The target is a chemotaxis signal transduction protein from Ekhidna, or possibly one domain of it.

Target sequence: MALGKNLKKQQLIASEKKKSPKKKVEKKKLIKKSSVKKKATEPGKAQIIGNFITEKEQKRKQELRKKFREEIESLSNQIVQFVVFNVGNEEYAVEIAKVSEVVSTPKLSEAPNSPAHVKGIASIRGKTFLAMDLRRKFVNKSEELCEYFLAVKAKDSPIGFLLNSLPVTLKTSGDNITSDVSMIDNTTGTSSYIKGLIQLDDRIIFYLDIDELVRSDHTVVVPDEFLK

Starting minibinder: NDSDSDEELKFLKKILEKALKKLDEIEDSLNPKEKKKQKKFKEFVEKVKEKEKNGEMPDELEKLILKLIFTAIVYFIQQVQQ

Here is the predicted structure of the unmutated complex.
């Protein structure tokens, strides 16, 4: 079977964005990543495109849940390390290998007309990061001061999480992690990028998948007038 | 899949420039509040260009940011034209 390779553009699906640049100096922006489909062109076809995207997105998410389950099962009987941080009253974790550093929050260049949780960009020692405030995504609350910046890696994209408390490390058994996230689907609306739950005696910690978090925010649909 | 990430980046830059041209073309239709937002879009794009010029912007991050900017500008243009 011969496979031709032509130009192929992957664009993120556009999320609805809310604009309100009026509050603090920080703004929010929904990050979108999409498949660029040469067929998705006109507003009059948006309904058909929406249905197609929904079916494909549902299949992709089903496959993603299976992949998360298999990944978590592979951690059985292993010691795993996380960086744990607070978003509102909940604890979230990422693999320690995904963390680059924790620093004091750098100066932000605000992204205009962005989703609530996308604040803008920042530079740390000559490297640019996309700054996110997960409180706006998970809790729908905003606070002015975020003293800490958790720099993480998302498929070679430098991302920083704006935090108002210092993250801590956690070393635990992979046996303490479940891929069953059904308990959170209606509570937070975040289950699509929660890989699993880390269950300790008196704590439940939400194990984030950074790549899916970033992907879910960046889908773009290019209207025909910009394709000429 | 798309190992030609340079091609995707060139495409995103091309559509962004077209969106910026359209943003300029509607200037006469903008009220003062909308003109302030137009200015903020242009300023942010210049900051992104500055970071790219300085070597601070990995290609994957730039693609992500260009998608965000493009989407925001197109949405703004559509809101003004309604």
């Amino acid at each position: 079977m011969a496979l031709g390779k032509n130009l192929k553009k992957q664009q993120l699906i556009a999320s609805e964005k809310k604009k309100s640049p009026k509050k603090k100096v920080e703004k929010k922006k929904l990050i979108k990543k999409s498949s660029v489909k040469k067929k998705a062109t006109e507003p009059g076809k948006a309904q058909i495109i929406g249905n197609f995207i929904t079916e494909k997105e549902q299949k992709r998410k089903q496959e993603l849940r299976k992949k998360f389950r298999e990944e978590i099962e592979s951690l059985s009987n292993q010691i795993v390390q996380f960086v744990v941080f607070n978003v509102g009253n909940e604890e979230y974790a990422v693999e320690i290998a995904k963390v680059s550093e924790v620093v004091s929050t750098p100066k932000l260049s605000e992204a205009p007309n962005s989703p609530a949780h996308v604040k803008g960009i920042a530079s740390i020692r000559g490297k640019t990061f996309l700054a996110m405030d997960l409180r706006r995504k998970f809790v729908n609350k905003s606070e002015e001061l975020c003293e800490y910046f958790l720099a993480v890696k998302a498929k070679d994209s430098p991302i920083g999480f704006l935090l108002n408390s210092l993250p801590v490390t956690l070393k635990t058994s992979g046996d303490n992690i479940t891929s069953d996230v059904s308990m959170i689907d209606n509570t937070t609306g975040t289950s699509s990028y929660i890989k699993g739950l880390i269950q300790l005696d008196d704590r439940i910690i939400f194990y984030l998948d950074i790549d899916e978090l970033v992907r879910s925010d960046h889908t773009v649909v290019v209207p025909d007038e910009f394709l000429k | 899949n798309d190992s030609d990430s340079d091609e995707e980046l060139k495409f995103l830059k091309k559509i962004l420039e077209k969106a910026l041209k359209k943003l300029d073309e509607i200037e006469d239709s903008l009220n003062p509040k909308e003109k302030k937002k137009q200015k903020k879009f242009k300023e942010f794009v210049e900051k992104v260009k500055e970071k790219e010029k300085n070597g601070e912007m990995p290609d994957e991050l730039e693609k992500l940011i260009l998608k965000l900017i493009f989407t925001a500008i197109v949405y703004f243009i559509q809101q003004v034209q309604q």

Nothing here has been measured: every structure and every effect on binding is a model's prediction.

Step 1 is K40M+F44W+L61F+V74L. Carrying these substitutions, the binder is predicted to interact with the target far more weakly than the starting design does. In the starting binder, Phe44 of helix 2 lies against the target's Ser109 to Pro112 and Ile121, while Leu61 of helix 3 covers target Thr128, Phe129, Leu130 and Pro158. Binder Val74 meets target Pro223 and Phe226, and binder Lys40 only grazes target Pro112. The variant cannot be placed reliably. Larger side chains may crowd these sites, but no single substitution can be blamed.

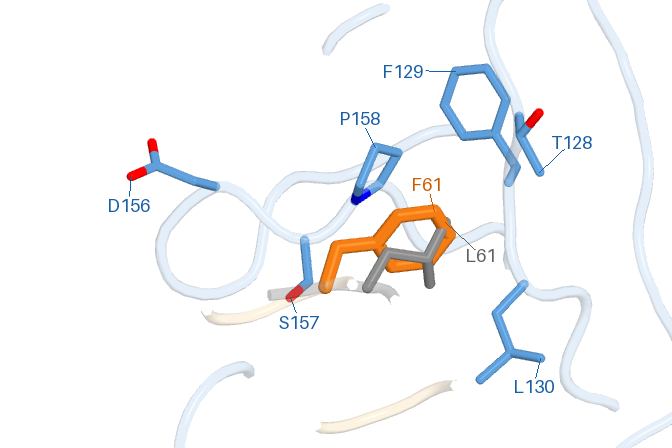
L61F beside target Thr128, Phe129, Leu130 and Pro158, with the old side chain in gray, the new one in orange and target residues in blue. Each close-up shows one of several predicted models, with close polar atoms joined by dashes; some don't hold up in repeat predictions, and the text doesn't count them.

Step 2 is K18R. If it is engineered into this binder, the target is expected to find it an essentially unchanged partner. Lys18, in binder helix 1, rests on the target's Phe226. Arginine keeps that contact, reaches target Lys228 and hydrogen-bonds to the backbone of Phe226 and Leu227. Bonds to a chain end, which is probably mobile and exposed to water, may be worth little. Lysine stays.

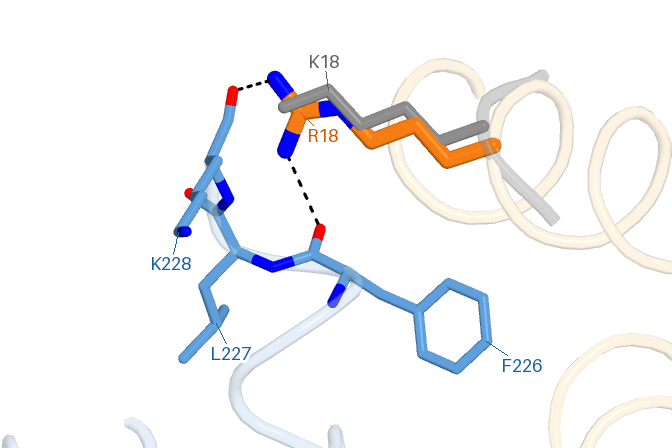
K18R with target Phe226, Leu227 and Lys228.

Step 3 is F44K. Carrying it, the binder is greatly impaired in predicted binding relative to the running best, still the starting design. The binder's Phe44 ring spans a largely nonpolar patch around target Ala111, Pro112 and Ile121, and with lysine there no dependable complex emerges. A flexible, charged chain is presumably a poor replacement for a flat hydrophobic surface. Phenylalanine is kept.

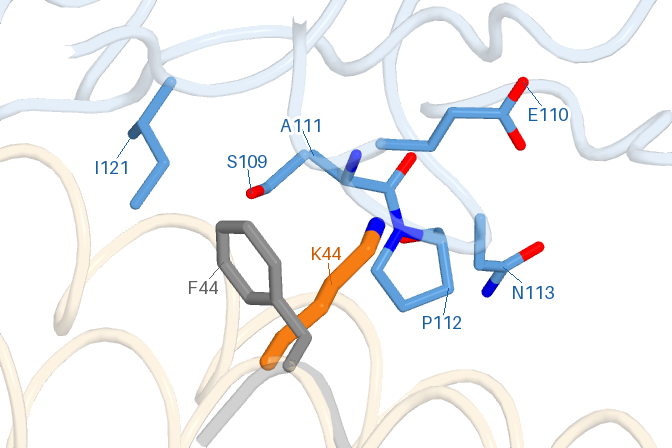
F44K laid onto the earlier design's pose, near target Ser109 to Asn113 and Ile121.

Step 4 is F44I+E56G+K67V+F70N. With this set, the modelled interaction is much weaker than that of the running best. Besides the Phe44 ring, the binder gives up the side chain of loop residue Glu56, which hydrogen-bonds to target Ser123 and Thr128. It also loses Lys67, next to target Val220, and Phe70, which sits among target Val220, Val222, Pro223 and Phe226. The variant's position on the target is uncertain. Any of these losses could matter, and the set is dropped.

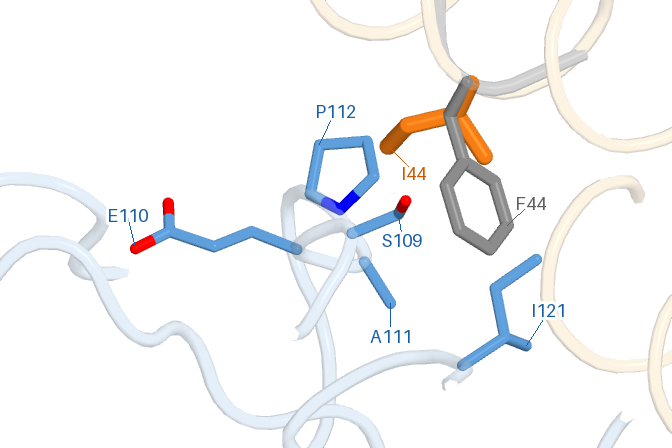
F44I laid onto the earlier design's pose, near target Ser109 to Pro112 and Ile121.

Step 5 is L68F. With it built in, the target should, by prediction, find the binder about as tight a partner as before. Leu68, in binder helix 3, only brushes target Val118, Leu130 and Asp217. Phenylalanine makes fuller contact with target Pro115, Val118 and Asp217, and the binder shifts, bringing its Leu61 against target Ser157. The site seems to accommodate a ring without rewarding it, so leucine remains.

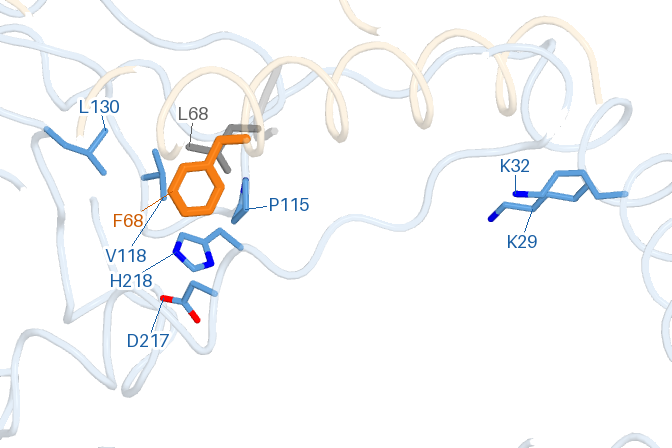
L68F with target Pro115, Val118, Leu130 and Asp217.

Step 6 is L68A. Carrying it, the binder is impaired in computed binding compared with the running best. Of leucine's neighbours on the target, alanine touches only Val118. The binder shifts again, and this time its Glu56 loses hydrogen bonds to target Ser123 and Thr128, including the one between backbones. Together with step 5, this suggests that position 68 needs some bulk to seat the helix, even when its own contacts look light. Alanine is not adopted.

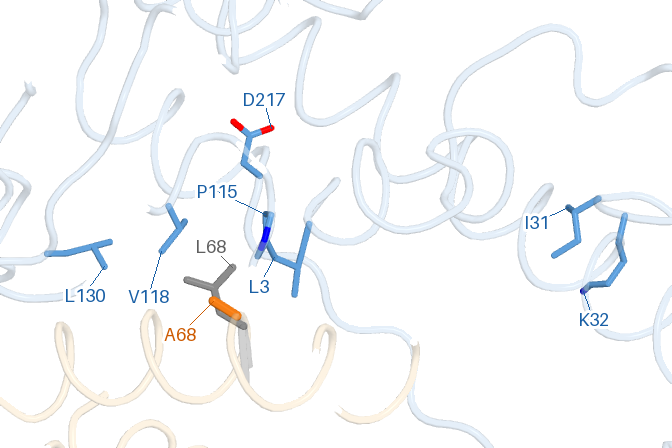
L68A with target Pro115, Val118, Leu130 and Asp217.

Step 7 is K47L. Carrying it, the binder forms a predicted interaction stronger than that of the running best. Lys47, in binder helix 2, lies against target Ser109, whereas leucine meets target Ile121, already a neighbour of the binder's Phe44 and Ile65. Elsewhere, the backbones of binder Glu60 and Leu61 gain hydrogen bonds to target Ser157, and Leu61 settles against that residue. Extending the hydrophobic cluster around Ile121 plausibly seats the binder better. This design becomes the running best.

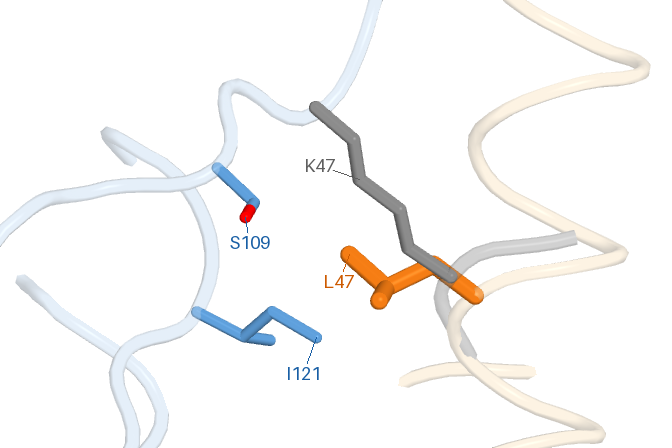
K47L with target Ser109 and Ile121.

Step 8 is L61T. If it is introduced, the target is predicted to find the binder a far looser partner. Binder Leu61 covers target Thr128, Phe129, Leu130, Ser157 and Pro158, a surface that threonine hardly reaches. The backbone hydrogen bonds from binder positions 60 and 61 to target Ser157 disappear, as does the bond from binder Glu56 to target Ser123. A short, partly polar side chain probably leaves this site underfilled. Leucine is retained.

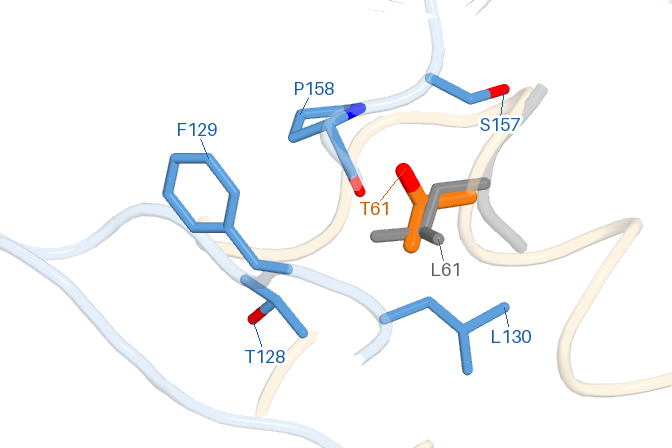
L61T with target Thr128, Phe129, Leu130, Ser157 and Pro158.

Step 9 is T71V. Carrying it, the binder is about unchanged in modelled binding relative to the running best. Thr71, in binder helix 3, skims target Val220. Valine, similar in shape but wholly nonpolar, meets it more fully, while binder Val74 loses contact with target Pro223. The gain and loss may cancel, and threonine stays.

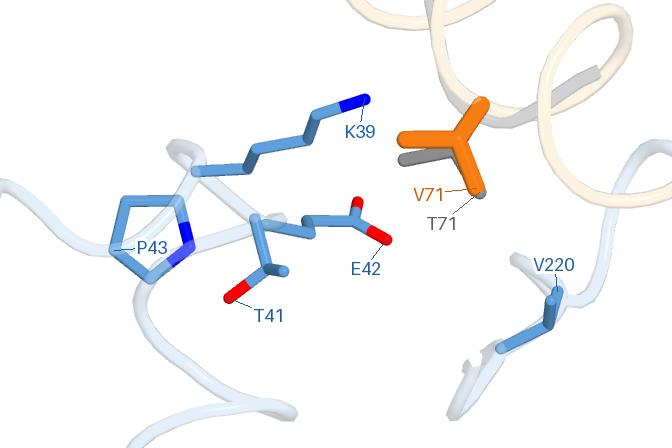
T71V with target Val220 and nearby Thr41, Glu42 and Pro43.

Step 10 is K37F+P58L+E60Q+L64E. With these, the binder's computed interaction is far weaker than that of the running best. Binder Lys37 has only a glancing contact with target Asn113, but Pro58 rests on target Pro158, Glu60 adjoins target Asp156 and Ser157, and Leu64 meets target Val214 and His218. No trustworthy arrangement is found for the variant. Burying a charge at position 64 or losing the loop's rigid proline could be costly, though the effects cannot be separated. None is carried forward.

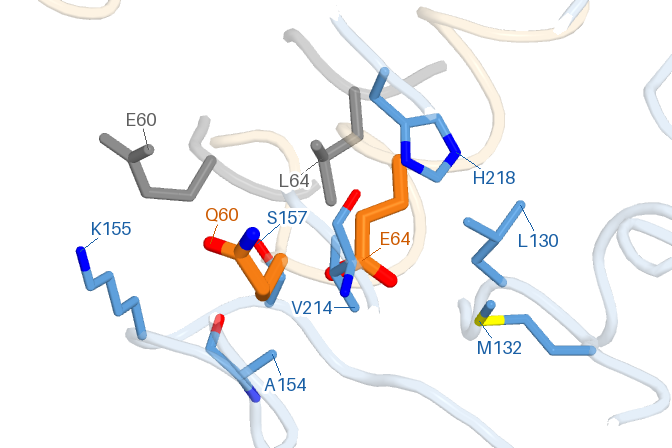
L64E and E60Q laid onto the earlier design's pose, near target Leu130, Ser157, Val214 and His218.

Step 11 is K14Q+L61Y+T71W+Y75K. If these are engineered in, the target is expected to find the binder a much looser partner. Binder Lys14 and Thr71 only graze target Lys228 and Val220, respectively, and binder Tyr75 has no consistent contact. Leu61 is the one well-engaged residue replaced, and the variant finds no convincing placement. As in step 1, a ring at position 61 might not fit, but the bulky Trp71 is also a suspect. The running best stands.

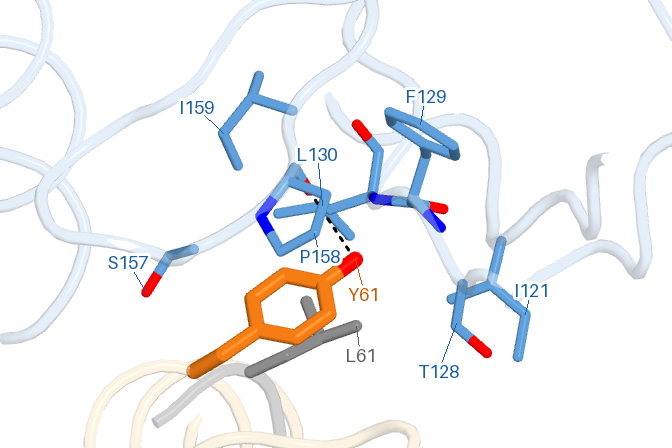
L61Y with target Thr128, Phe129, Leu130, Ser157 and Pro158.

Step 12 is I69Y. Carrying it, the binder is severely impaired in predicted binding against the running best. Ile69, in binder helix 3, touches target Pro112. Tyrosine adds target Ala111 and a hydrogen bond to the Pro112 backbone, and binder Lys37 and Lys51 pick up target Asn113 and Ile121, respectively. However, binder Phe41 leaves target Pro112, binder Ala72 leaves target Asn113, and binder Glu56 loses its bond to target Ser123. The larger ring appears to win its contacts by displacing its neighbours. Isoleucine is kept.

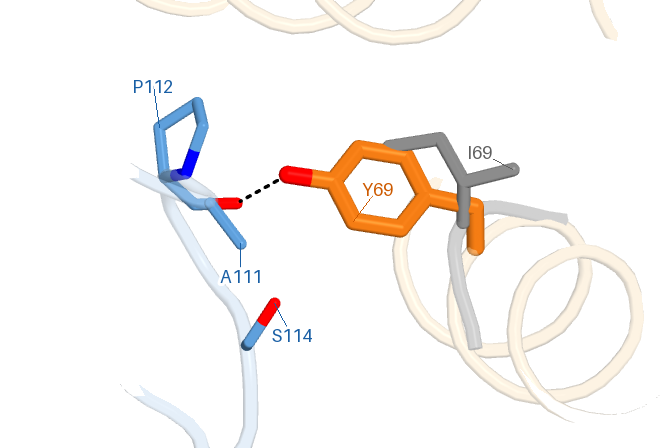
I69Y with target Ala111, Pro112 and Ser114.

Step 13 is F41H. With this substitution, the modelled interaction is stronger than that of the running best. Phe41, in binder helix 2, lies against target Pro112 and Asn113. Histidine keeps both contacts and hydrogen-bonds to Asn113, so a polar ring seems to suit this partly polar loop. There are losses too: a backbone bond from binder Glu56 to target Thr128, another from binder Glu60 to target Ser157, and the contact of binder Leu61 with target Phe129. His41 joins Leu47 in the running best.

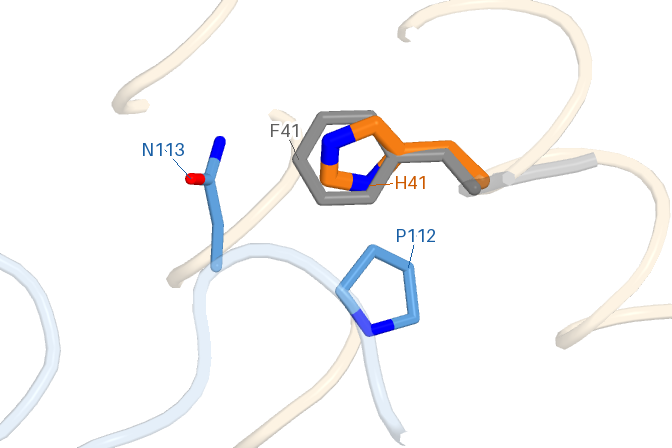
F41H with target Pro112 and Asn113.

Step 14 is L30M+K67S+L68I+T71N. If this set is built in, the target is predicted to find the binder a tighter partner. In binder helix 3, Ser67 gives up lysine's contact with target Val220 but stays against target His218 and hydrogen-bonds to its backbone. Asn71 bonds to the backbone of target Thr219 and rests on Val220. Ile68 meets target Val118, Leu130 and Asp217, where leucine in the running best meets Pro115 and Leu130. Binder loop position 30 has no lasting target contact with either residue.

Farther off, binder Lys22 gains a salt bridge to target Glu225 and touches target Phe226, which binder Val74 releases, and binder Glu60 recovers its bond to target Ser157. Short polar side chains plausibly suit the target's accessible backbone here, but the credit belongs to the set, which is carried forward whole.

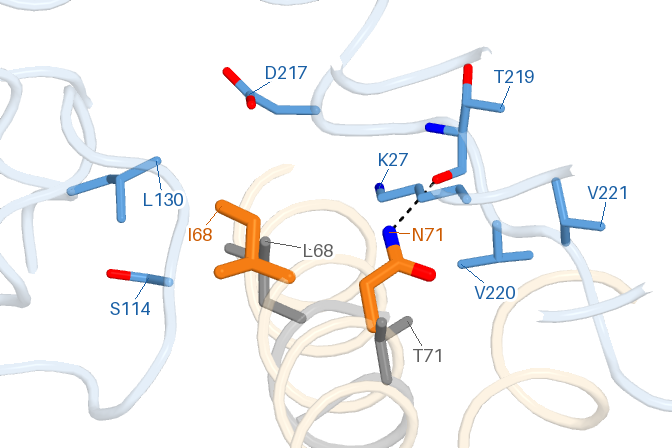
L68I and T71N with target Leu130, Asp217, Thr219 and Val220.

Step 15 is L61V. Carrying it, the binder is greatly impaired in computed binding relative to the running best. Valine keeps leucine's contacts with target Ser157 and Pro158, but loses target Thr128 and the backbone bond to Ser157. The binder's Lys22 salt bridge, the His41 bond to target Asn113 and the Lys40 contact with target Pro112 also go. New contacts from binder Lys51, Glu56 and Glu60 do not compensate. Since nonpolar valine fares badly, as threonine does, the site probably needs leucine's length and shape. Leucine stays.

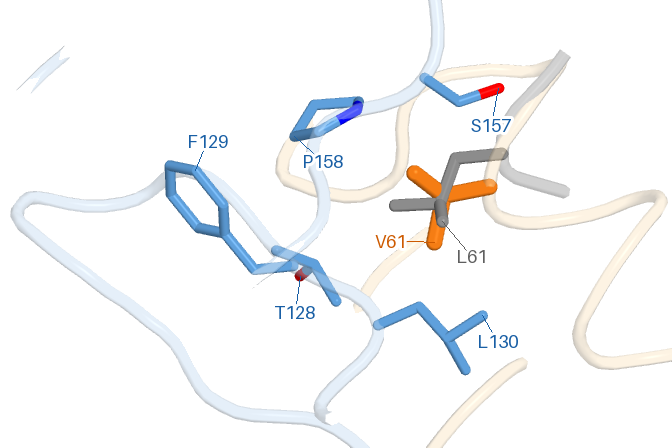
L61V with target Thr128, Phe129, Leu130, Ser157 and Pro158.

The best design overall comes from step 14 and carries L30M+F41H+K47L+K67S+L68I+T71N. Its predicted binding is far better than that of the starting design, and its interface is modelled with confidence.

Final minibinder: NDSDSDEELKFLKKILEKALKKLDEIEDSMNPKEKKKQKKHKEFVELVKEKEKNGEMPDELEKLILSIIFNAIVYFIQQVQQ

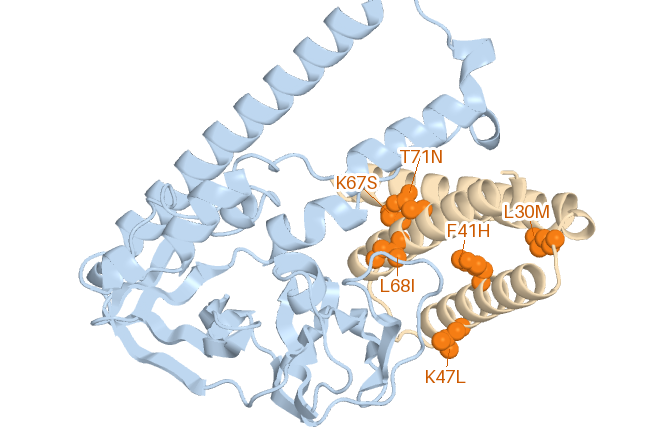
The final complex, with the target in pale blue, the binder in pale orange and the side chains that differ from the start as orange spheres.

For this target, the predictions favor a closely fitted hydrophobic core. On the binder, that means phenylalanine at 44 over target Pro112 and Ile121, leucine at 47 against Ile121, and leucine at 61 between target Thr128 and Pro158. Position 68 wants a sizeable nonpolar side chain near target Val118 and Leu130, and position 69 does better with isoleucine than with tyrosine. Binder Phe11, Ile15 and Phe70 cover the nonpolar part of the target's tail, although none is tested alone.

Around that core, the predictions favor polar groups with matching partners: binder His41 for target Asn113, and binder Glu56 for target Ser123 and Thr128. The bond to Ser123 is lost in several designs predicted to bind worse. Binder Ser67 and Asn71 suit the target backbone at His218 and Thr219, with support only as part of a set.

The changes to avoid in the binder are lysine at 44, short branched side chains at 61, alanine at 68 and tyrosine at 69. Aromatic rings at 61 are doubtful, having appeared only in combinations that fare badly. Extra contacts alone, as with Arg18 or Phe68, bring no clear predicted gain.